Designing a Minibinder Against a LuxR-Family Regulatory Protein

The target is a regulatory protein of the LuxR family from Enterobacteriaceae, a family of bacterial transcription factors. The site poses a mixed chemical problem. One helix of the target offers a greasy surface built from A8, F9, F10, L12, G13, F14 and L17, which calls for nonpolar side chains. Around it lie charged residues, D7, K20, R69 and E72, and a loop with exposed backbone, which call for polar or oppositely charged partners. A small binder must satisfy both demands at once. None of the binders described here has been made or tested in a laboratory; structures and binding effects alike are predictions.

Target sequence: MQLFSEDAFFILGFKSLLVKINISEPESLILFDTGQDYIYVLDNNEIKHFIYSDPISAFILCRRTLMHRATELSIFSRLLCGWRFGRSRRRIPTTLTTSEALIIRMICLGISQKHIATQLHISEKTVSAHKLNALRKLRIKNVATFFTEYVAWYGLWKQYISMQPGDGFNIPQCSVLGRRNL

Starting binder sequence, 63 residues: MISAREFAEALARELGLSEREERILYEAAEDVLRKAEEEGIRPRFGDFGGSRIRREFRRRLRQ

Modelled complex:
Amino acid sequence: MQLFSEDAFFILGFKSLLVKINISEPESLILFDTGQDYIYVLDNNEIKHFIYSDPISAFILCRRTLMHRATELSIFSRLLCGWRFGRSRRRIPTTLTTSEALIIRMICLGISQKHIATQLHISEKTVSAHKLNALRKLRIKNVATFFTEYVAWYGLWKQYISMQPGDGFNIPQCSVLGRRNL
Amino acid sequence: MISAREFAEALARELGLSEREERILYEAAEDVLRKAEEEGIRPRFGDFGGSRIRREFRRRLRQ
């Protein structure tokens, strides 16, 4: 199990809690602590296929389970037990459609919904519907929250990539949020 | 199990804290961990110890 976090307090507190859990840690389990209310629970066997994707695509297409910070340790222990059978027993949230992913990417690149509608030859109402469906599937309230989550996630994603075996490289570059502006 | 001393020393090293800041962190960690044990507070996945310790540390720094 690997924990990625920019919060040294959380890292050390979490390690001390793990000493109290008498359970083997799954090797494929990845935790991203974005500093928000939810922790991203990821499967390394799934997310490693996105290492060479642009970061926006990785963020919106990598499947995840969200675990609230206030979740009792017993519930987390059950997640670990289910992980040993090769997967969480929860259904992975619905994957974005091609249109939904494209529209979210265009929004992240700063393209207005009006221009998106023109470029894709669809109505602005359709663009808005795809956007709202994508946000719902990602369990993100609105576009502002999406950017907050993406910036925090991207910092951890870079750390994750840097720790992967040197299998190749191909630096992702299509990222509006590649700059640290915090 | 990690003690308040070990926690404070490890975190001070990682963050480059002054001796004053490390002492404040140690006292905050000790108080939070002791209170949690006395109150029987259930361990939580993402917030127990570390996040409460950070909040208490910041509070003491402002004094």

In the starting model, the binder's F7 and L11 in helix 1, L25 in helix 2, and I53 and F57 in helix 4 all lie against the target's F9. Helix 3 and the loop after it carry R42, which pairs with E72, and F45, which sits among F14, I39, M67, T71 and F76. R54 in helix 4 forms a salt bridge with D7.

1. The first mutant is P43S + G46N, at the end of helix 3 and the start of the following loop. It is superior by the score and becomes the parent sequence. P43 packs against the target's L73 and shares a backbone-to-backbone hydrogen bond with it; S43 keeps only the bond. G46 has a similar backbone bond to R69, which N46 retains while adding side-chain contact with R69. A likely reason for the gain is that asparagine offers a polar surface to R69 where glycine has no side chain, though the two swaps are not separated.

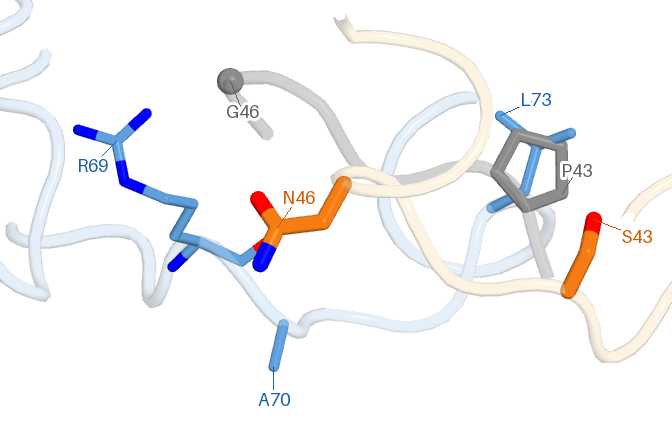
Close-up of P43S and G46N, with old side chains gray, new ones orange and the target's R69, A70 and L73 blue; the old binder is laid onto the new pose. Each close-up shows one of several predicted models, with close polar atoms joined by dashes; the text counts only contacts that most of the models share.

2. F45D + F57M changes one aromatic residue in helix 3 and another in helix 4. The mutant is computed to be strongly unfavorable, so the parent sequence stands. In the parent, F45 lies against F10, F14, L17, R69 and F76 of the target, and F57 covers F9. No reliable placement is predicted for the mutant, so its new contacts are unknown. Aspartate's charge probably suits that largely nonpolar pocket poorly, but F57M may share the blame.

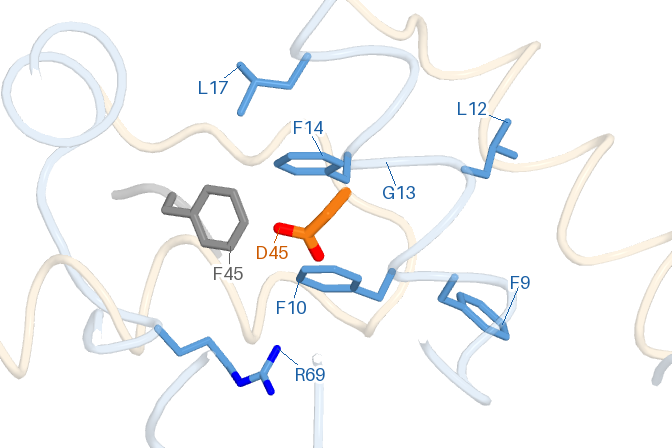
Close-up of F45D, with the mutant laid onto the parent's pose and the target's F9, F10, L12, G13, F14, L17 and R69 drawn.

3. F7Y + S43A pairs a swap in helix 1 with one in helix 3. By the score it is inferior, and the parent sequence is kept. Y7 still packs on the target's F9 and L12, as F7 does, and its side chain gains a hydrogen bond to the backbone of F9. A43 keeps the backbone bond to L73 and adds packing there. These contacts look at least as good as before and do not explain the loss.

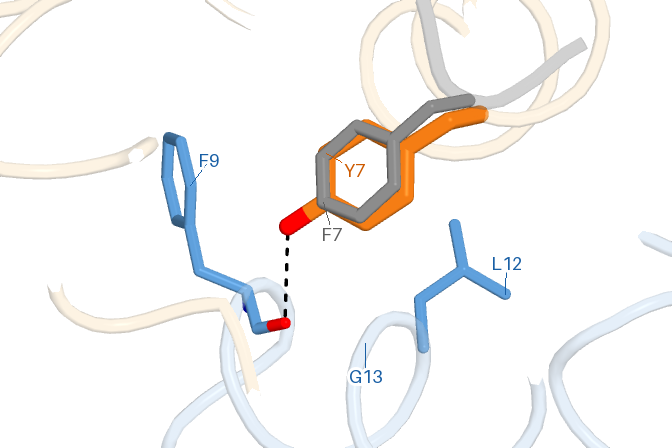
Close-up of F7Y beside the target's F9, L12 and G13.

4. L11Y + L15M + S51G + R54K spreads four swaps over helices 1 and 4. This mutant is far inferior by the score and is not carried forward. L11 touches A8, F9 and L12 of the target, whereas Y11 reaches only F9; M15 loses the contact that L15 makes with F9. G51 cannot replace the hydrogen bond from S51 to R69, and K54 packs on F9 without the salt bridge that R54 makes with D7. The binder also shifts on the target. Lost nonpolar contact in helix 1 is a plausible cause, but the four effects cannot be told apart.

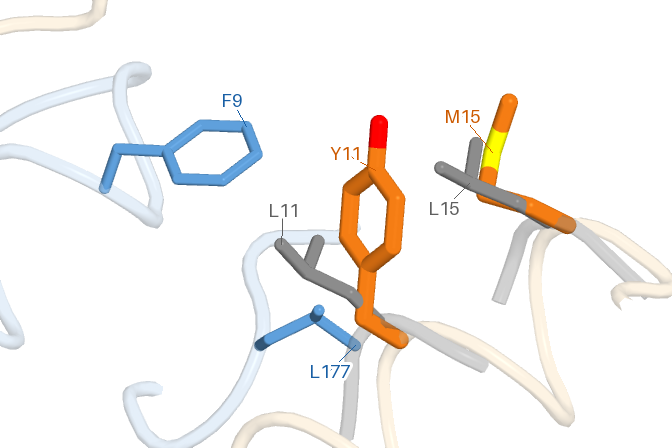
Close-up of L11Y and L15M, with the old binder laid onto the new pose and the target's F9 and L177 drawn.

5. I2F + F7V + E37R + R44E alters the N-terminal loop and helices 1, 2 and 3. It is computed to be strongly unfavorable, leaving the parent sequence in place. Before the swaps, I2 packs on the target's L12 and S16, F7 on F9 and L12, and R44 on A70, while E37 forms a salt bridge with K20. The mutant has no trustworthy pose. One probable fault is E37R, which sets a positive charge where a negative one had paired with the target's lysine; the other swaps remain possible contributors.

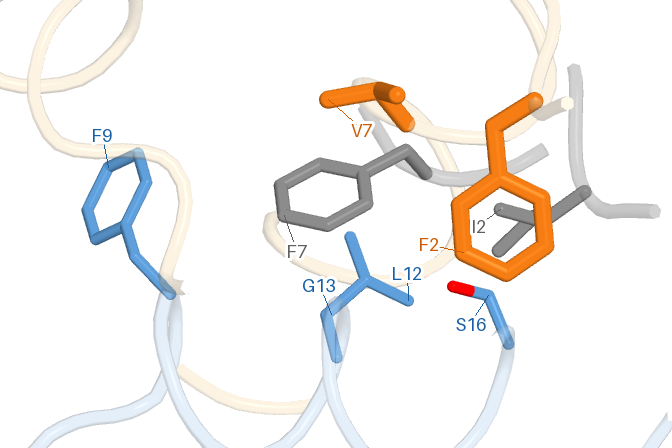
Close-up of I2F and F7V with the target's F9, L12, G13 and S16.

6. F48A + I53T trims a loop residue and a helix 4 residue. The result is far inferior by the score, and the parent sequence does not change. F48 rests on L17 and L73 of the target, and I53 on F9. The prediction gives no dependable position for the mutant, so what replaces those contacts cannot be read. Both new side chains are smaller, which may leave the nonpolar surface less well covered.

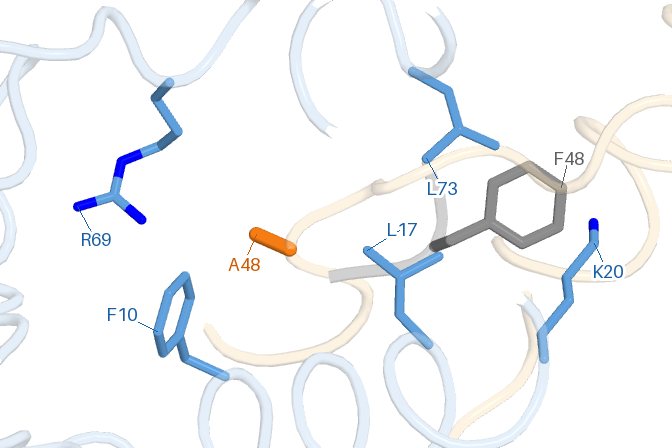
Close-up of F48A, with the mutant laid onto the parent's pose and the target's F10, L17, K20, R69 and L73 drawn.

7. F7D + S43A returns to helix 1 and helix 3. The mutant is computed to be unfavorable, and the parent sequence remains. D7 of the binder keeps contact with the target's L12 but loses F9, while A43 retains the backbone bond to L73. The pose moves: I2 gives up L12 and S16, and I41 gains backbone bonds to L73 and S74. A charged side chain is probably a poor substitute for phenylalanine against this greasy surface, though S43A is present too.

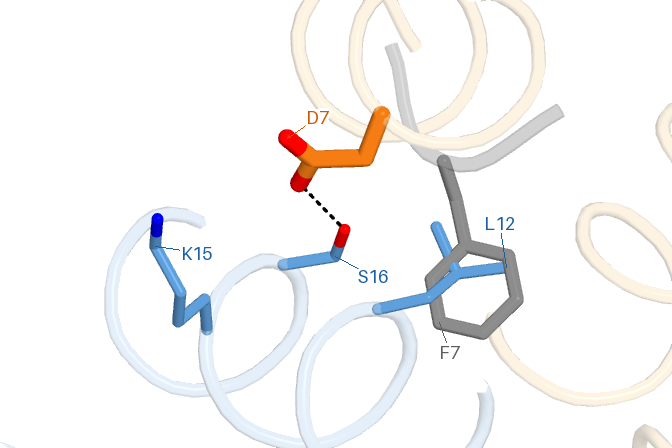
Close-up of F7D, with the old binder laid onto the new pose and the target's L12, K15 and S16 drawn.

8. D47I stands alone, in the loop after helix 3. By the score it is inferior to the parent sequence, which is retained. D47 has no lasting contact with the target, whereas I47 packs on L17 and F76. Yet the pose shifts, and the binder loses the backbone bond between S43 and L73 as well as the packing of F45 on F10 and F14. The new nonpolar contact may simply not repay those losses.

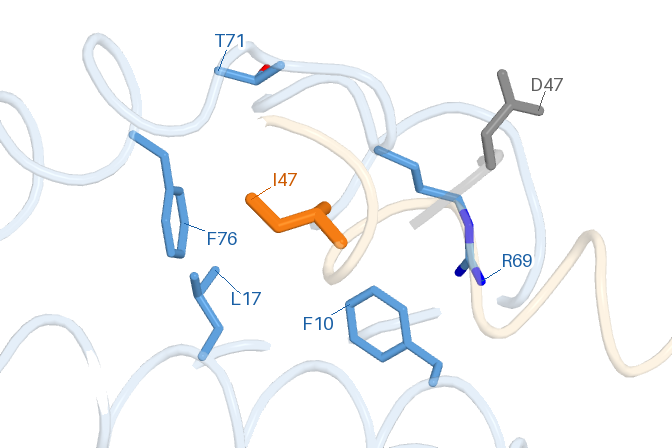
Close-up of D47I, with the old binder laid onto the new pose and the target's F10, L17, R69, T71 and F76 drawn.

9. R42E + D47I + G49F + R54K joins swaps in helix 3, the loop and helix 4. This mutant is computed to be favorable and becomes the parent sequence. I47 now packs on L17, M67 and F76 and makes a backbone bond to T71. F49 packs on the target's G13 and L17, where G49 merely grazes the helix. K54 keeps the salt bridge with D7, and E42 has only marginal contact with K20 and L73. F45 again loses F10 and F14 but gains a backbone bond to L73. Added nonpolar surface at 47 and 49 probably helps, although no single swap can claim the gain.

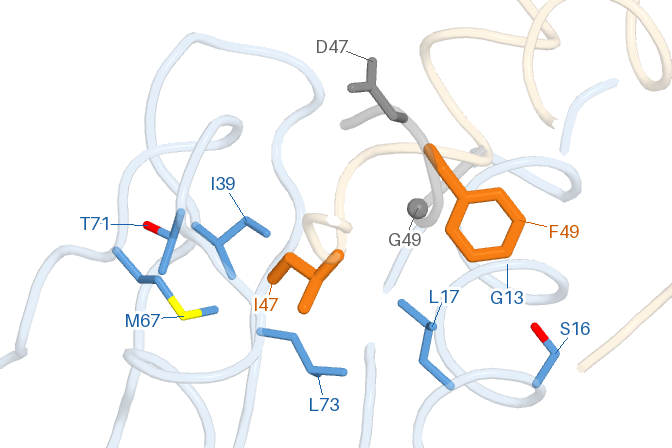
Close-up of D47I and G49F, with the old binder laid onto the new pose and the target's G13, S16, L17, I39, M67, T71 and L73 drawn.

10. L11M + R44Q makes one swap in helix 1 and one in helix 3. It is inferior by the score, and the parent sequence stays. M11 touches the same target residues as L11: A8, F9 and L12. R44 only skims E72, and Q44 is similarly slight against T71, E72 and L73. The backbone bond from F45 to L73 disappears. That loss may matter, but the contacts do not show which swap is responsible.

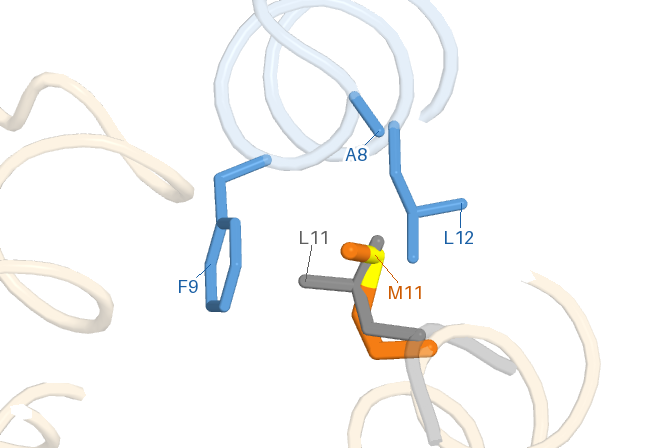
Close-up of L11M with the target's A8, F9 and L12.

11. E14M is a single swap in helix 1. The mutant is computed to be unfavorable and is set aside. Both E14 and M14 make only marginal contact with the target's A8, and F45 even gains packing on K20. Nothing in the contacts accounts for the poorer prediction.

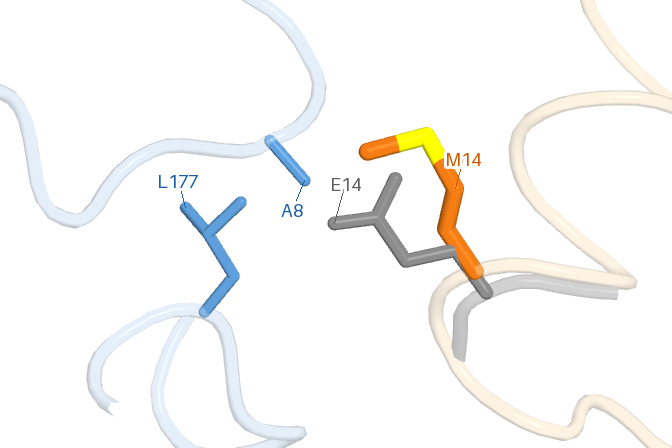
Close-up of E14M with the target's A8 and L177.

12. F48S replaces an aromatic loop residue with a small polar one. It is superior by the score and is carried forward as the parent sequence. F48 packs on the target's R69; S48 touches both R69 and F10. Nearby, the side chain of N46 gains a hydrogen bond to the backbone of A70, although I47 gives up M67 and F76. A small polar residue probably suits this spot beside a charged arginine, and here the swap is isolated.

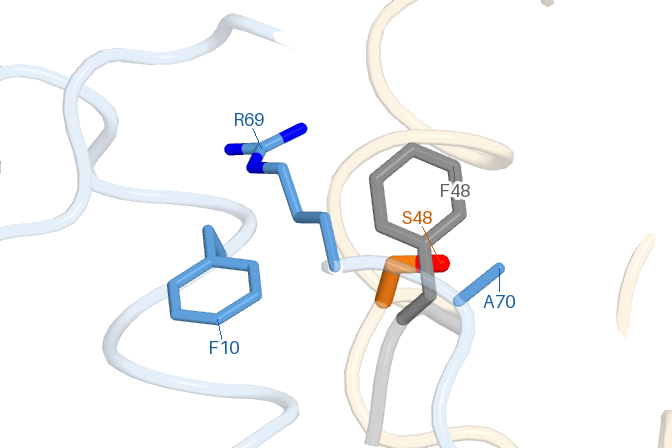
Close-up of F48S with the target's F10, R69 and A70.

13. L15Y + I41L + S51E + F57L touches helices 1, 3 and 4. The mutant is far inferior by the score, so the parent sequence is unchanged. Y15 actually adds contacts, packing on A8, F9 and L182 and hydrogen bonding to the backbone of A8. L41 loses a marginal touch on E72, and L57 still packs on F9. S51 bonds to both D7 and R69; E51 keeps R69 through a salt bridge but sits near D7. Repulsion between these two acids is a plausible cost, not a proven cause.

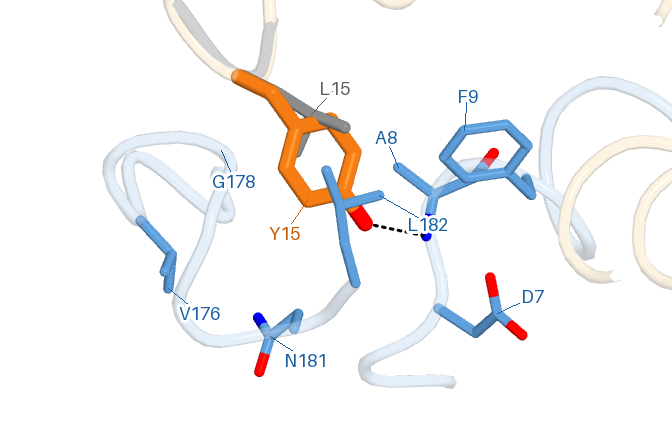
Close-up of L15Y, with the old binder laid onto the new pose and the target's D7, A8, F9, V176, G178, N181 and L182 drawn.

14. F45D + K54R combines a helix 3 swap with one in helix 4. It is computed to be favorable and becomes the parent sequence. By now F45 packs on K20 and L73 rather than on the aromatic residues it faced in mutant 2. D45 forms a salt bridge with K20 and keeps the backbone bond to L73, despite lying close to the like-charged E72. R54 still packs on F9 but lacks the salt bridge that K54 makes with D7. The new charge pairing with K20 likely favors aspartate in this setting, though K54R comes with it.

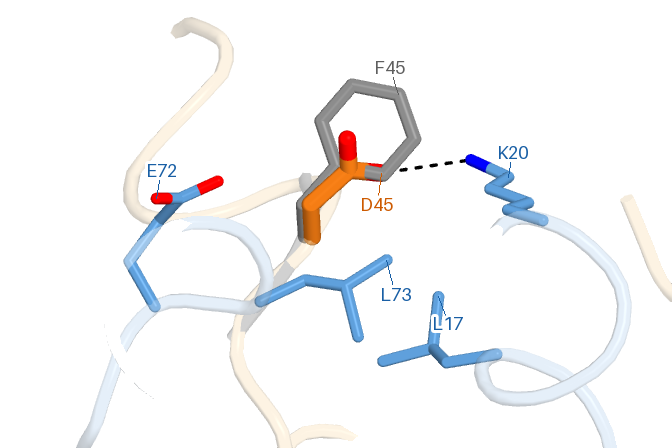
Close-up of F45D with the target's L17, K20, E72 and L73.

15. I47Y + S51W + R54M + F57M changes the loop and three places in helix 4. By the score the mutant is far inferior, and the parent sequence is kept. I47 packs on F14, R69 and T71 and has a backbone bond to T71; S51 hydrogen bonds to D7 and R69; R54 and F57 both cover F9. The mutant cannot be placed with any certainty. Tryptophan is much larger than serine and less suited to pairing with charged neighbors, which may contribute, but four swaps are entangled.

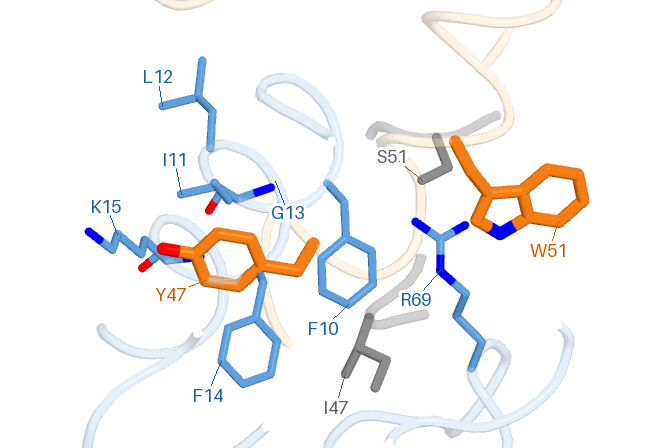
Close-up of I47Y and S51W, with the mutant laid onto the parent's pose and the target's F10, I11, L12, G13, F14, K15 and R69 drawn.

16. L11P + L25V + R44K + S48P makes swaps in helices 1, 2 and 3 and in the loop. It is computed to be strongly unfavorable, and the parent sequence stands. L11 packs on A8, F9 and L12, L25 on F9, and S48 on F10 and R69, while R44 lies near the like-charged K20. No firm pose emerges for the mutant. Proline generally disrupts a helix, so L11P is a reasonable suspect, without being isolated.

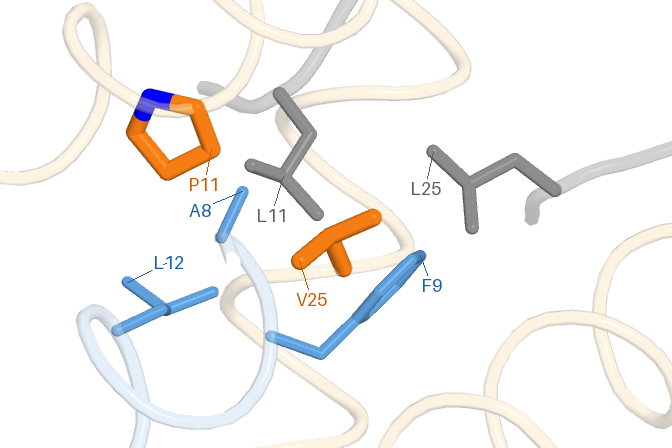
Close-up of L11P and L25V with the target's A8, F9 and L12.

The overall best design is therefore the mutant from paragraph 14, computed to be far superior to the starting binder. Its differences from the start all fall between positions 42 and 49; position 54 has returned to arginine.

Final binder sequence: MISAREFAEALARELGLSEREERILYEAAEDVLRKAEEEGIESRDNISFGSRIRREFRRRLRQ

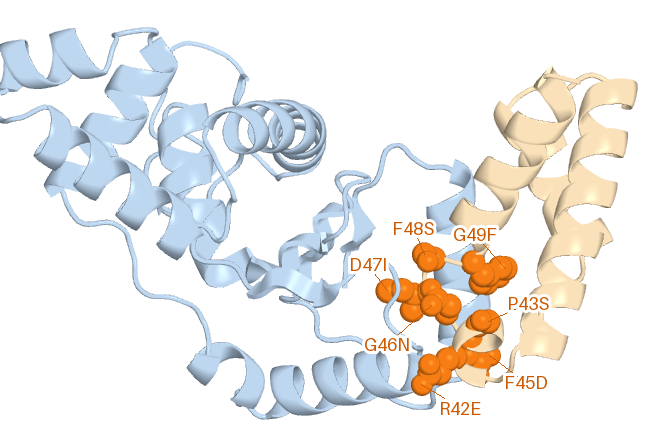
The whole final complex, with the target pale blue, the binder pale orange and the side chains that differ from the start shown as orange spheres.

What this target wants, as far as the predictions go, is a nonpolar face with a polar edge. The binder's F7, L11, L15, L25, I53 and F57 cover the target's F9, and some reach A8 or L12. The predictions favor keeping these side chains nonpolar and well sized: every mutant that changes one of them scores worse. Each carries other swaps as well, however, so no single position is proven essential, and extra contacts, as with F7Y or L15Y, do not guarantee a better score.

The loop after helix 3 needs more varied chemistry. N46 serves the target's R69 and A70, and S48 is favored beside F10 and R69, with the clearest support because F48S was tried alone. Isoleucine at 47 depends on its surroundings: it is unfavorable by itself but part of a favorable group with F49, which packs on G13 and L17. Aspartate at 45 is equally conditional, failing in a mixed mutant when F45 faces aromatic residues and succeeding in another when K20 is within reach.

At the charged edge, S51 is best left alone, since glycine, glutamate and tryptophan all appear only in unfavorable mutants. Position 54 accepts lysine or arginine in favorable ones. The predictions advise against placing charge on the greasy helix, acid beside D7, or several changes at once among the residues that cover F9.